Mutating an antibody Fv against a tetratricopeptide repeat protein

The target was a tetratricopeptide repeat protein: MLTQESTKLQAFAMEMKKGFDLLQEGQYEEALRALKPFIELMRQGGAPHIRLFVSYGIAQFRTGDMEGFLETYGAVKEMKTKNDEEERLKSNLDQLFETLMSELEKEQDHP

The starting Fv, numbered sequentially along each chain, was: VH: QVQLQESGPGLVKPSETLSLTCTVSGFSVKLKLWHWVRQAPGKGLEWLGVILGKYYEKYNTPFTSRLTISVDTSKNQFSLKLSSVTAADTAVYYCARLLTRAPNHWGQGTLVTVSS VL: EIVLTQSPDFQSVTPKEKVTITCRASQSVGSNLHWYQQKPDQSPKLLIKHASTLESGIPSRFSGSGSGTDFTLTINSLEAEDAATYYCQQSKSKPLTFGQGTKLEIK

In silico complex, binder last:
Amino acid sequence: MLTQESTKLQAFAMEMKKGFDLLQEGQYEEALRALKPFIELMRQGGAPHIRLFVSYGIAQFRTGDMEGFLETYGAVKEMKTKNDEEERLKSNLDQLFETLMSELEKEQDHP
Amino acid sequence: QVQLQESGPGLVKPSETLSLTCTVSGFSVKLKLWHWVRQAPGKGLEWLGVILGKYYEKYNTPFTSRLTISVDTSKNQFSLKLSSVTAADTAVYYCARLLTRAPNHWGQGTLVTVSS
Amino acid sequence: EIVLTQSPDFQSVTPKEKVTITCRASQSVGSNLHWYQQKPDQSPKLLIKHASTLESGIPSRFSGSGSGTDFTLTINSLEAEDAATYYCQQSKSKPLTFGQGTKLEIK
Repeated sequence: MLTQESTKLQAFAMEMKKGFDLLQEGQYEEALRALKPFIELMRQGGAPHIRLFVSYGIAQFRTGDMEGFLETYGAVKEMKTKNDEEERLKSNLDQLFETLMSELEKEQDHP
Repeated sequence: QVQLQESGPGLVKPSETLSLTCTVSGFSVKLKLWHWVRQAPGKGLEWLGVILGKYYEKYNTPFTSRLTISVDTSKNQFSLKLSSVTAADTAVYYCARLLTRAPNHWGQGTLVTVSS
Repeated sequence: EIVLTQSPDFQSVTPKEKVTITCRASQSVGSNLHWYQQKPDQSPKLLIKHASTLESGIPSRFSGSGSGTDFTLTINSLEAEDAATYYCQQSKSKPLTFGQGTKLEIK
């Protein structure tokens, strides 16, 4: 009943959920570490996962990883949405992108 | 201090590609918004587009099919290529960093003439 | 696209007089309106940012006012060196747009 594959799937699911919970709790650096393996796996397989990528992008933004956020946002923009929830998730990154652009337009040129 | 300097050929034949480079001194081109603006002789200023590294570009509507802006971080430069030029593309071309809270920076401008 | 319309297109002015240049936006830009001075064969020079904030190094005879769609650049006591073309520019949305320019000459 509990196969080696079933045990690995349970551990995989638990780790992804941990990453989402950490993000919801505002522990963005920890969320990045927890979600990164799943991001890497989905990129290798070419599998879109809007909730995962949006969550990762939010954590990148909140931790100041501007280049990482821009890479993640580019990937999310190319993903097709299936429902209103996924459209709402993509719009969260759109809002963060507009915030970033606004800040770059206001940036001071200090050494 | 930040300095911008345009370079490129001052004469381009019709139907060819206009190519200009802006060299940035004083800080990195990386993760900054960089603009091109032009001004035809005796005319007003026309915004051409903006670039943010490899991540974002926006071009003025008449130019979307002919204009490419790019950044070369290794040379600390950004560039403009405008294809299929006509006499209407004769202008002074400026590279610029247009900010609302920090010092506004423009290159000196370079005249490009499109003529046979 | 936000169209900026300046008035007047041209004005010939006696030194020491007050000059007023207007800029009207086709839709609200809030305070995202900036003013530039351009002398012949020179690049534009920022005078006023965010409608009313004087750029460092610009003489206090220059001032700006307005918000939304109606903006004014004022030169309170014109100097001979102020002969130039003046442009408004909005940064509310892309494409960035400039007014058509106002040329000031000295009588």

Every structure and effect described here was predicted by a model, and none was tested experimentally.

1. Heavy L33I+R97E was predicted to be very harmful. Heavy Leu33 had rested against target Met101, Leu104 and Glu105, while heavy Arg97 had formed salt bridges with target Glu107 and Asp109. The mutant could not be placed reliably. Reversing a charge beside those acids was a plausible cause, although the branched isoleucine may also have fitted poorly.

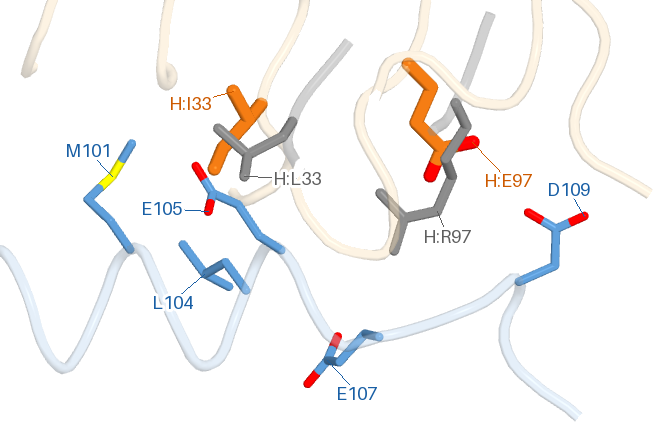
Heavy L33I+R97E, with old side chains in gray, new ones in orange, and target Met101, Leu104, Glu105, Glu107 and Asp109 in blue. In every panel, a dashed line is a polar contact in that particular model; the discussion ignores those that don't recur across predictions.

2. Heavy L52F+R101N ranked far lower than the incumbent, still the starting design. Heavy Leu52 had touched target Leu104, and heavy Arg101 had lain against the similarly charged target Lys106, with a backbone hydrogen bond to target Gln108. No dependable complex emerged, and this mutant alone could not separate the two mutations.

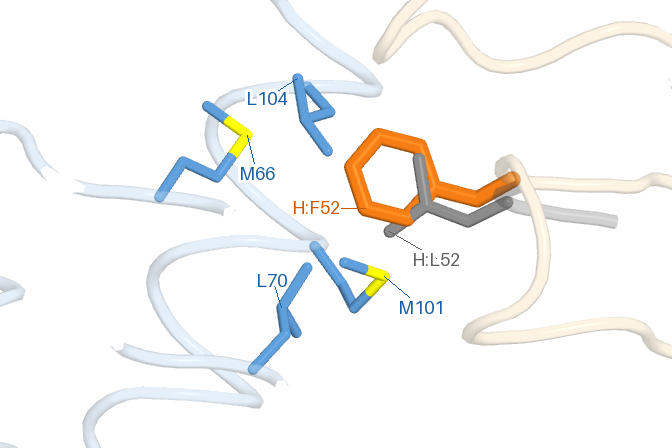
Heavy L52F with target Met66, Leu70, Met101 and Leu104.

3. With heavy L52F alone, computed binding went down sharply. The binding geometry was again uncertain, so this mutation sufficed to do the damage. The space beside target Leu104 probably accommodated leucine but not a larger, rigid ring.

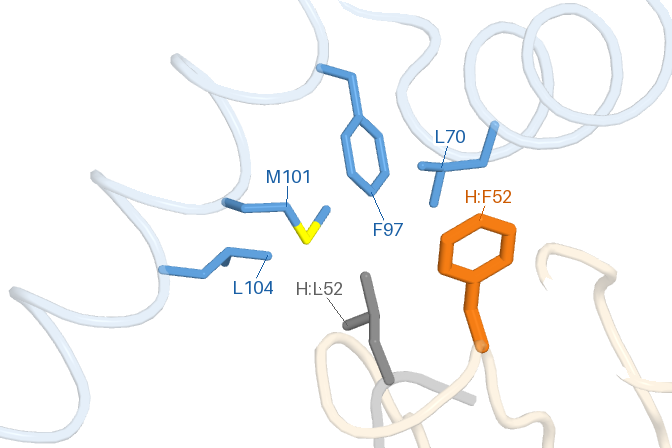
Heavy L52F with target Leu70, Phe97, Met101 and Leu104.

4. Heavy K30R+L99V was predicted to be beneficial and became the incumbent. Heavy Arg30 kept the lysine's salt bridge to target Glu67, and heavy Val99 kept the leucine's contact with target Glu105. Nearby, heavy Arg101 gained a hydrogen bond between its backbone and that of target Lys106, while heavy Arg97 stopped packing against target Asp109. The loop may have settled more comfortably, but neither mutation could be credited separately.

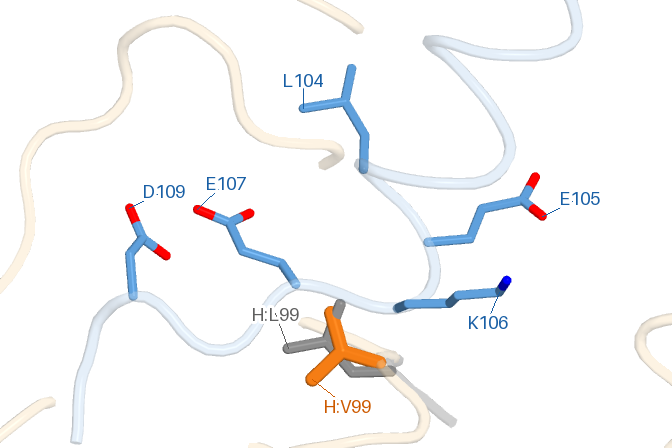
Heavy L99V with target Leu104, Glu105, Lys106, Glu107 and Asp109.

5. Heavy G53Q ranked higher and was carried forward. The glycine had made no lasting contact, whereas the glutamine hydrogen-bonded to target Glu67. Heavy Tyr55 also gained a hydrogen bond to target Glu71, although heavy Lys32 lost its salt bridge to target Glu107. An amide able to donate hydrogen bonds apparently suited this acidic stretch of helix.

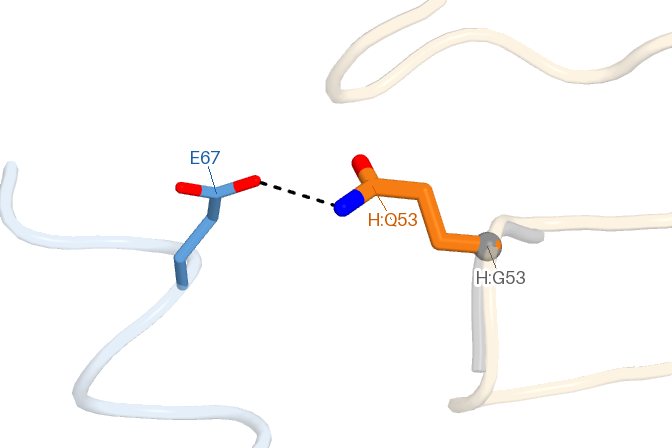
Heavy G53Q with target Glu67.

6. Heavy T100E+N104T was predicted to be deleterious. Heavy Thr100 had shared a backbone hydrogen bond with target Glu105; the glutamate instead lay against that residue, bringing like charges together. Heavy position 104 made no stable contact either way. Heavy Lys32 regained its bridge to target Glu107, but heavy Arg101 lost its backbone bond to target Lys106. Repulsion and poorer backbone pairing in this loop arrangement may have outweighed the gain.

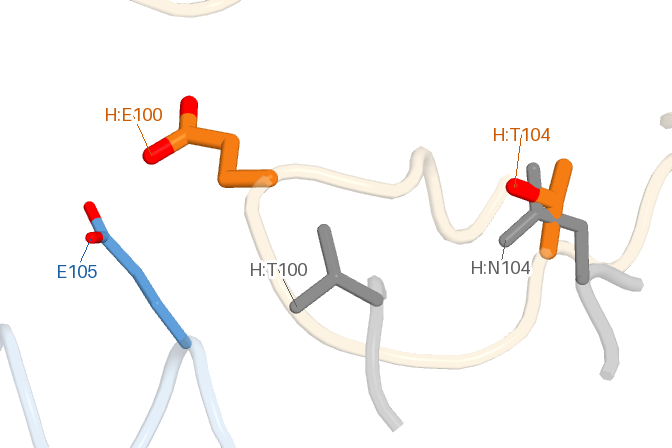
Heavy T100E+N104T with target Glu105, the old binder overlaid on the new pose.

7. Computed binding went down with heavy L31K. The lysine touched target Met66 and Glu67 just as the leucine had, so the contacts did not explain the drop. Possibly, holding a charge beside the methionine cost more than the neighboring acid could repay.

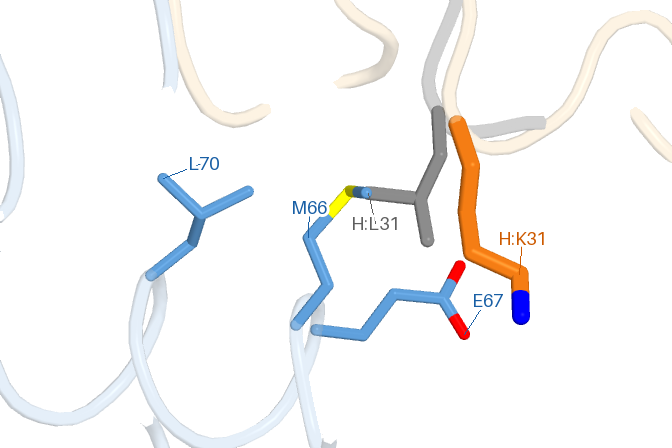
Heavy L31K with target Met66, Glu67 and Leu70.

8. Heavy L31D+Y55N together with light K94R was predicted to be severely damaging. In the incumbent, heavy Leu31 met target Met66 and Glu67, heavy Tyr55 covered target Leu70 and hydrogen-bonded to target Glu71, and light Lys94 paired with target Glu105. The mutant had no trustworthy placement. An acid beside target Glu67 and the missing aromatic ring were both suspects, but no mutation was isolated.

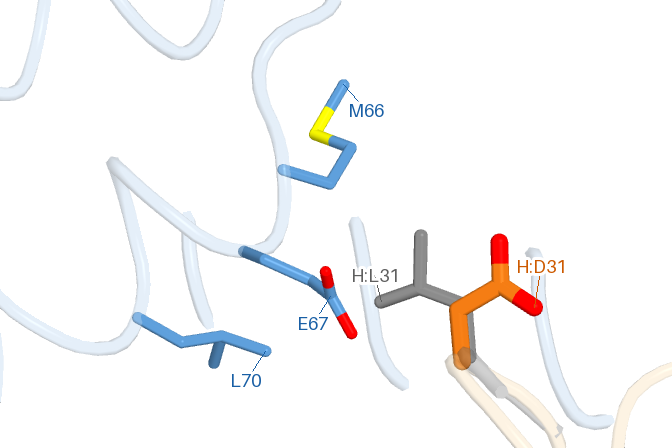
Heavy L31D with target Met66, Glu67 and Leu70, the mutant overlaid on the earlier design's pose.

9. Heavy Q53G+R101L ranked far lower. Returning to glycine removed the hydrogen bond to target Glu67. Heavy Leu101 kept the backbone bond to target Lys106, touched that residue and target Gln108, and removed a close pairing of positive charges. Given mutant 5, losing the glutamine probably contributed, while the leucine's share remained unknown.

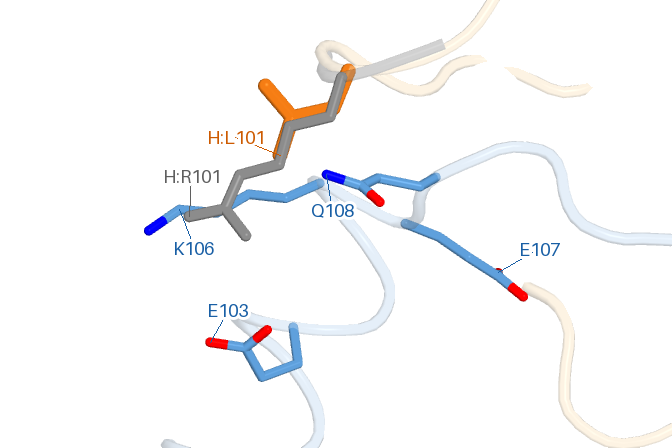
Heavy R101L with target Glu103, Lys106, Glu107 and Gln108.

10. Heavy N104T alone was predicted to be neutral, and the incumbent stayed. Neither asparagine nor threonine engaged the target consistently. This suggested that heavy T100E had been the liability in mutant 6.

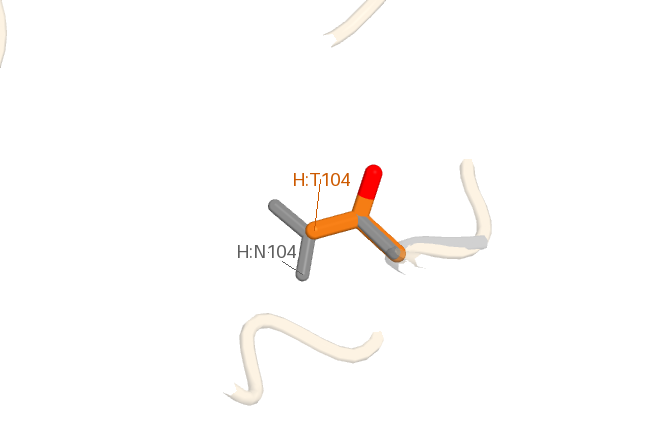
Heavy N104T, with no target residue near enough to draw.

11. Heavy T100E+A102R+N104T was predicted to be advantageous and became the incumbent. Heavy Ala102 had touched target Gln108 and Asp109, yet the arginine found no steady partner, and heavy Thr104 only grazed target Asp109. Heavy Glu100 retained the backbone bond to target Glu105 and leaned on target Lys106. Heavy Arg101 left that lysine and formed a salt bridge with target Glu105. Heavy Lys32 recovered its bridge to target Glu107, while heavy Arg97 bonded to that residue's backbone and packed against target Asp109. Only heavy A102R distinguished this mutant from mutant 6, so it made the difference in this background, probably by rearranging the loop.

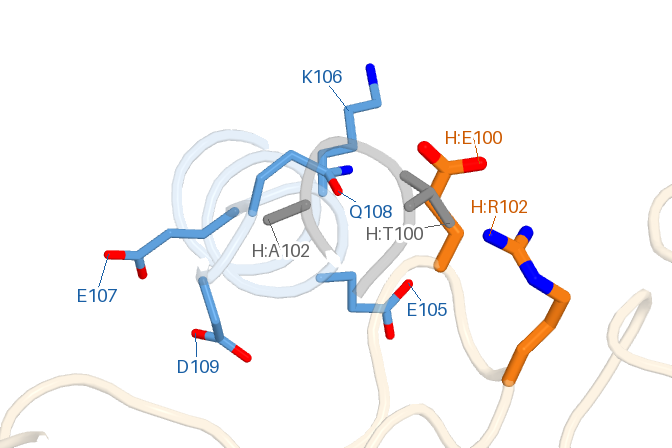
Heavy T100E+A102R with target Glu105, Lys106, Glu107, Gln108 and Asp109.

12. With heavy F27Y+Y55G+R101K, computed binding went down. Heavy Tyr27 lost the phenylalanine's contact with target Asp109, heavy Gly55 gave up target Leu70 and Glu71, and heavy Lys101 lay against target Lys106 instead of bridging to target Glu105. The Fv shifted, separating heavy Leu33 from target Leu104 and breaking the bridge between heavy Lys32 and target Glu107. New contacts from heavy Arg30 and Gln53 around target Glu67 and Leu70 apparently could not compensate.

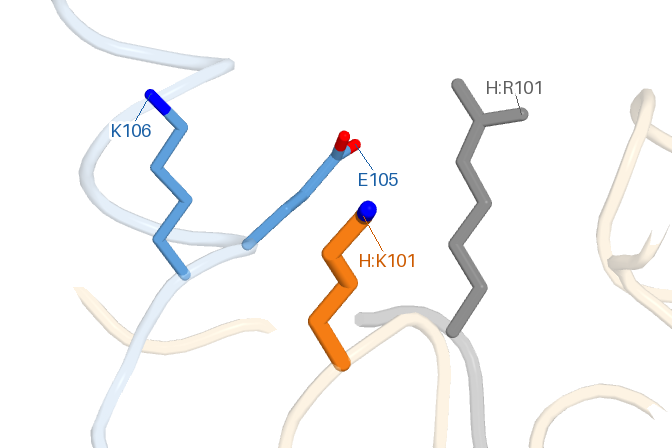
Heavy R101K with target Glu105 and Lys106, the old binder overlaid on the new pose.

13. Heavy V99K+E100T was predicted to be harmful. Heavy Val99 had only brushed target residues 105 to 109, whereas the lysine met target Glu107 and formed a salt bridge with target Asp109. Heavy Thr100 still bonded to the backbone of target Glu105. However, heavy Phe27 lost target Asp109, and heavy Lys32 and Arg97 lost their bridge and backbone bond, respectively, to target Glu107. The lysine may have competed for acids that already had partners, although it was never tried alone.

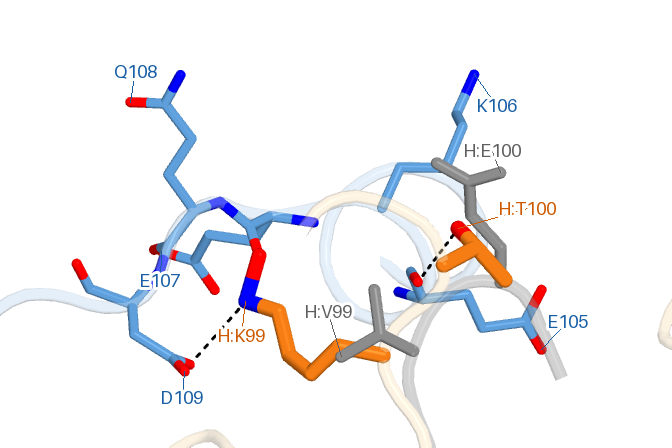
Heavy V99K+E100T with target Glu105, Lys106, Glu107, Gln108 and Asp109.

14. Heavy L31Q+Q53R+R97V ranked far lower. It replaced the leucine against target Met66 and Glu67, the glutamine bonded to target Glu67, and the arginine holding target Glu107 and Asp109. No credible arrangement was found, perhaps because both ends of the interface were disturbed at once.

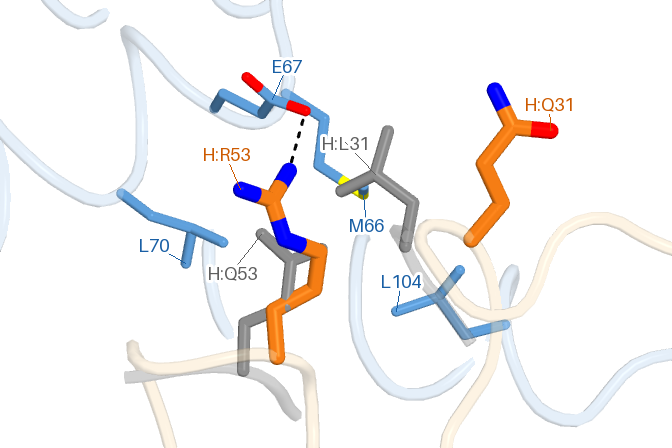
Heavy L31Q+Q53R with target Met66, Glu67, Leu70 and Leu104.

15. Heavy L31Y was predicted to be strongly deleterious. The tyrosine kept the leucine's contacts with target Met66 and Glu67 and also reached target Leu70, but heavy Gln53 lost its hydrogen bond to target Glu67. The bulkier ring seemed to add surface contact at the expense of a useful polar interaction.

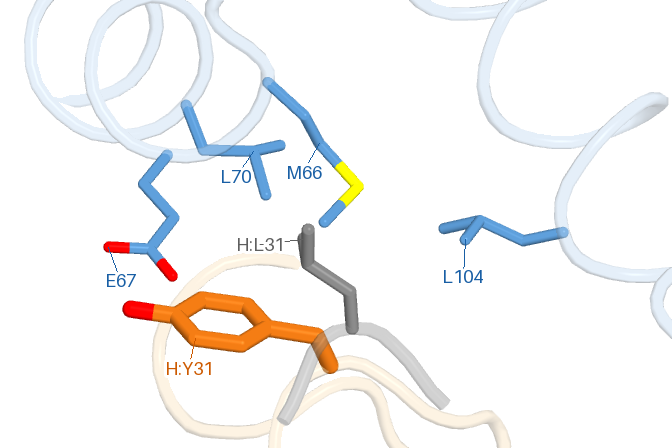
Heavy L31Y with target Met66, Glu67, Leu70 and Leu104.

The best design overall was mutant 11, which carried heavy K30R+G53Q+L99V+T100E+A102R+N104T. It ranked far higher than the start, and its interface was predicted with confidence.

Its sequence was: VH: QVQLQESGPGLVKPSETLSLTCTVSGFSVRLKLWHWVRQAPGKGLEWLGVILQKYYEKYNTPFTSRLTISVDTSKNQFSLKLSSVTAADTAVYYCARLVERRPTHWGQGTLVTVSS VL: EIVLTQSPDFQSVTPKEKVTITCRASQSVGSNLHWYQQKPDQSPKLLIKHASTLESGIPSRFSGSGSGTDFTLTINSLEAEDAATYYCQQSKSKPLTFGQGTKLEIK

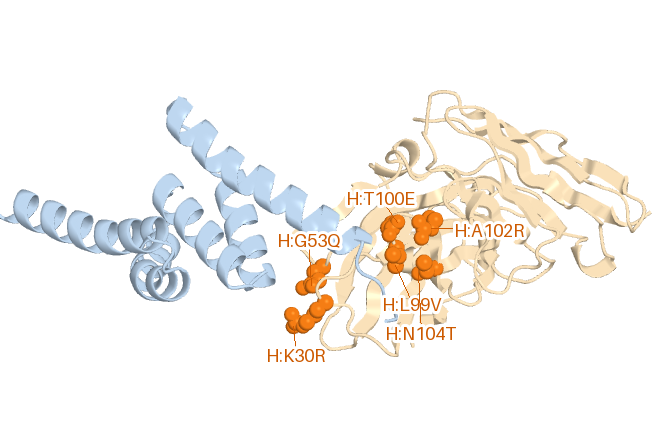
The final complex, with the target in pale blue, the binder in pale orange and side chains that differed from the start as orange spheres.

The predictions favored a hydrophobic center ringed by partners for the target's acids. In the center, heavy Leu33, Leu52 and Tyr56 covered target Phe97, Met101 and Leu104, while heavy Leu31 and Tyr55 met target Met66 and Leu70. Medium-sized, nonpolar leucine was preferred at heavy positions 31 and 52.

Around that center, the favored design placed basic heavy Arg30 and hydrogen-bonding heavy Gln53 at target Glu67, and heavy Lys54 and Tyr55 at target Glu71. Heavy Arg101 and light Lys94 paired with target Glu105, heavy Lys32 with target Glu107, and heavy Arg97 with target Asp109, which heavy Phe27 also touched. Heavy Glu100 was favored only alongside heavy Arg102, whose help appeared indirect.

The predictions argued against aromatic bulk at heavy positions 31 and 52, and against lysine at heavy 31. Less firmly, because those mutations came in combinations, they argued against replacing heavy Tyr55 or Arg97, or adding lysine at heavy 99. A new contact was no guarantee of better predicted binding when it displaced those of its neighbors.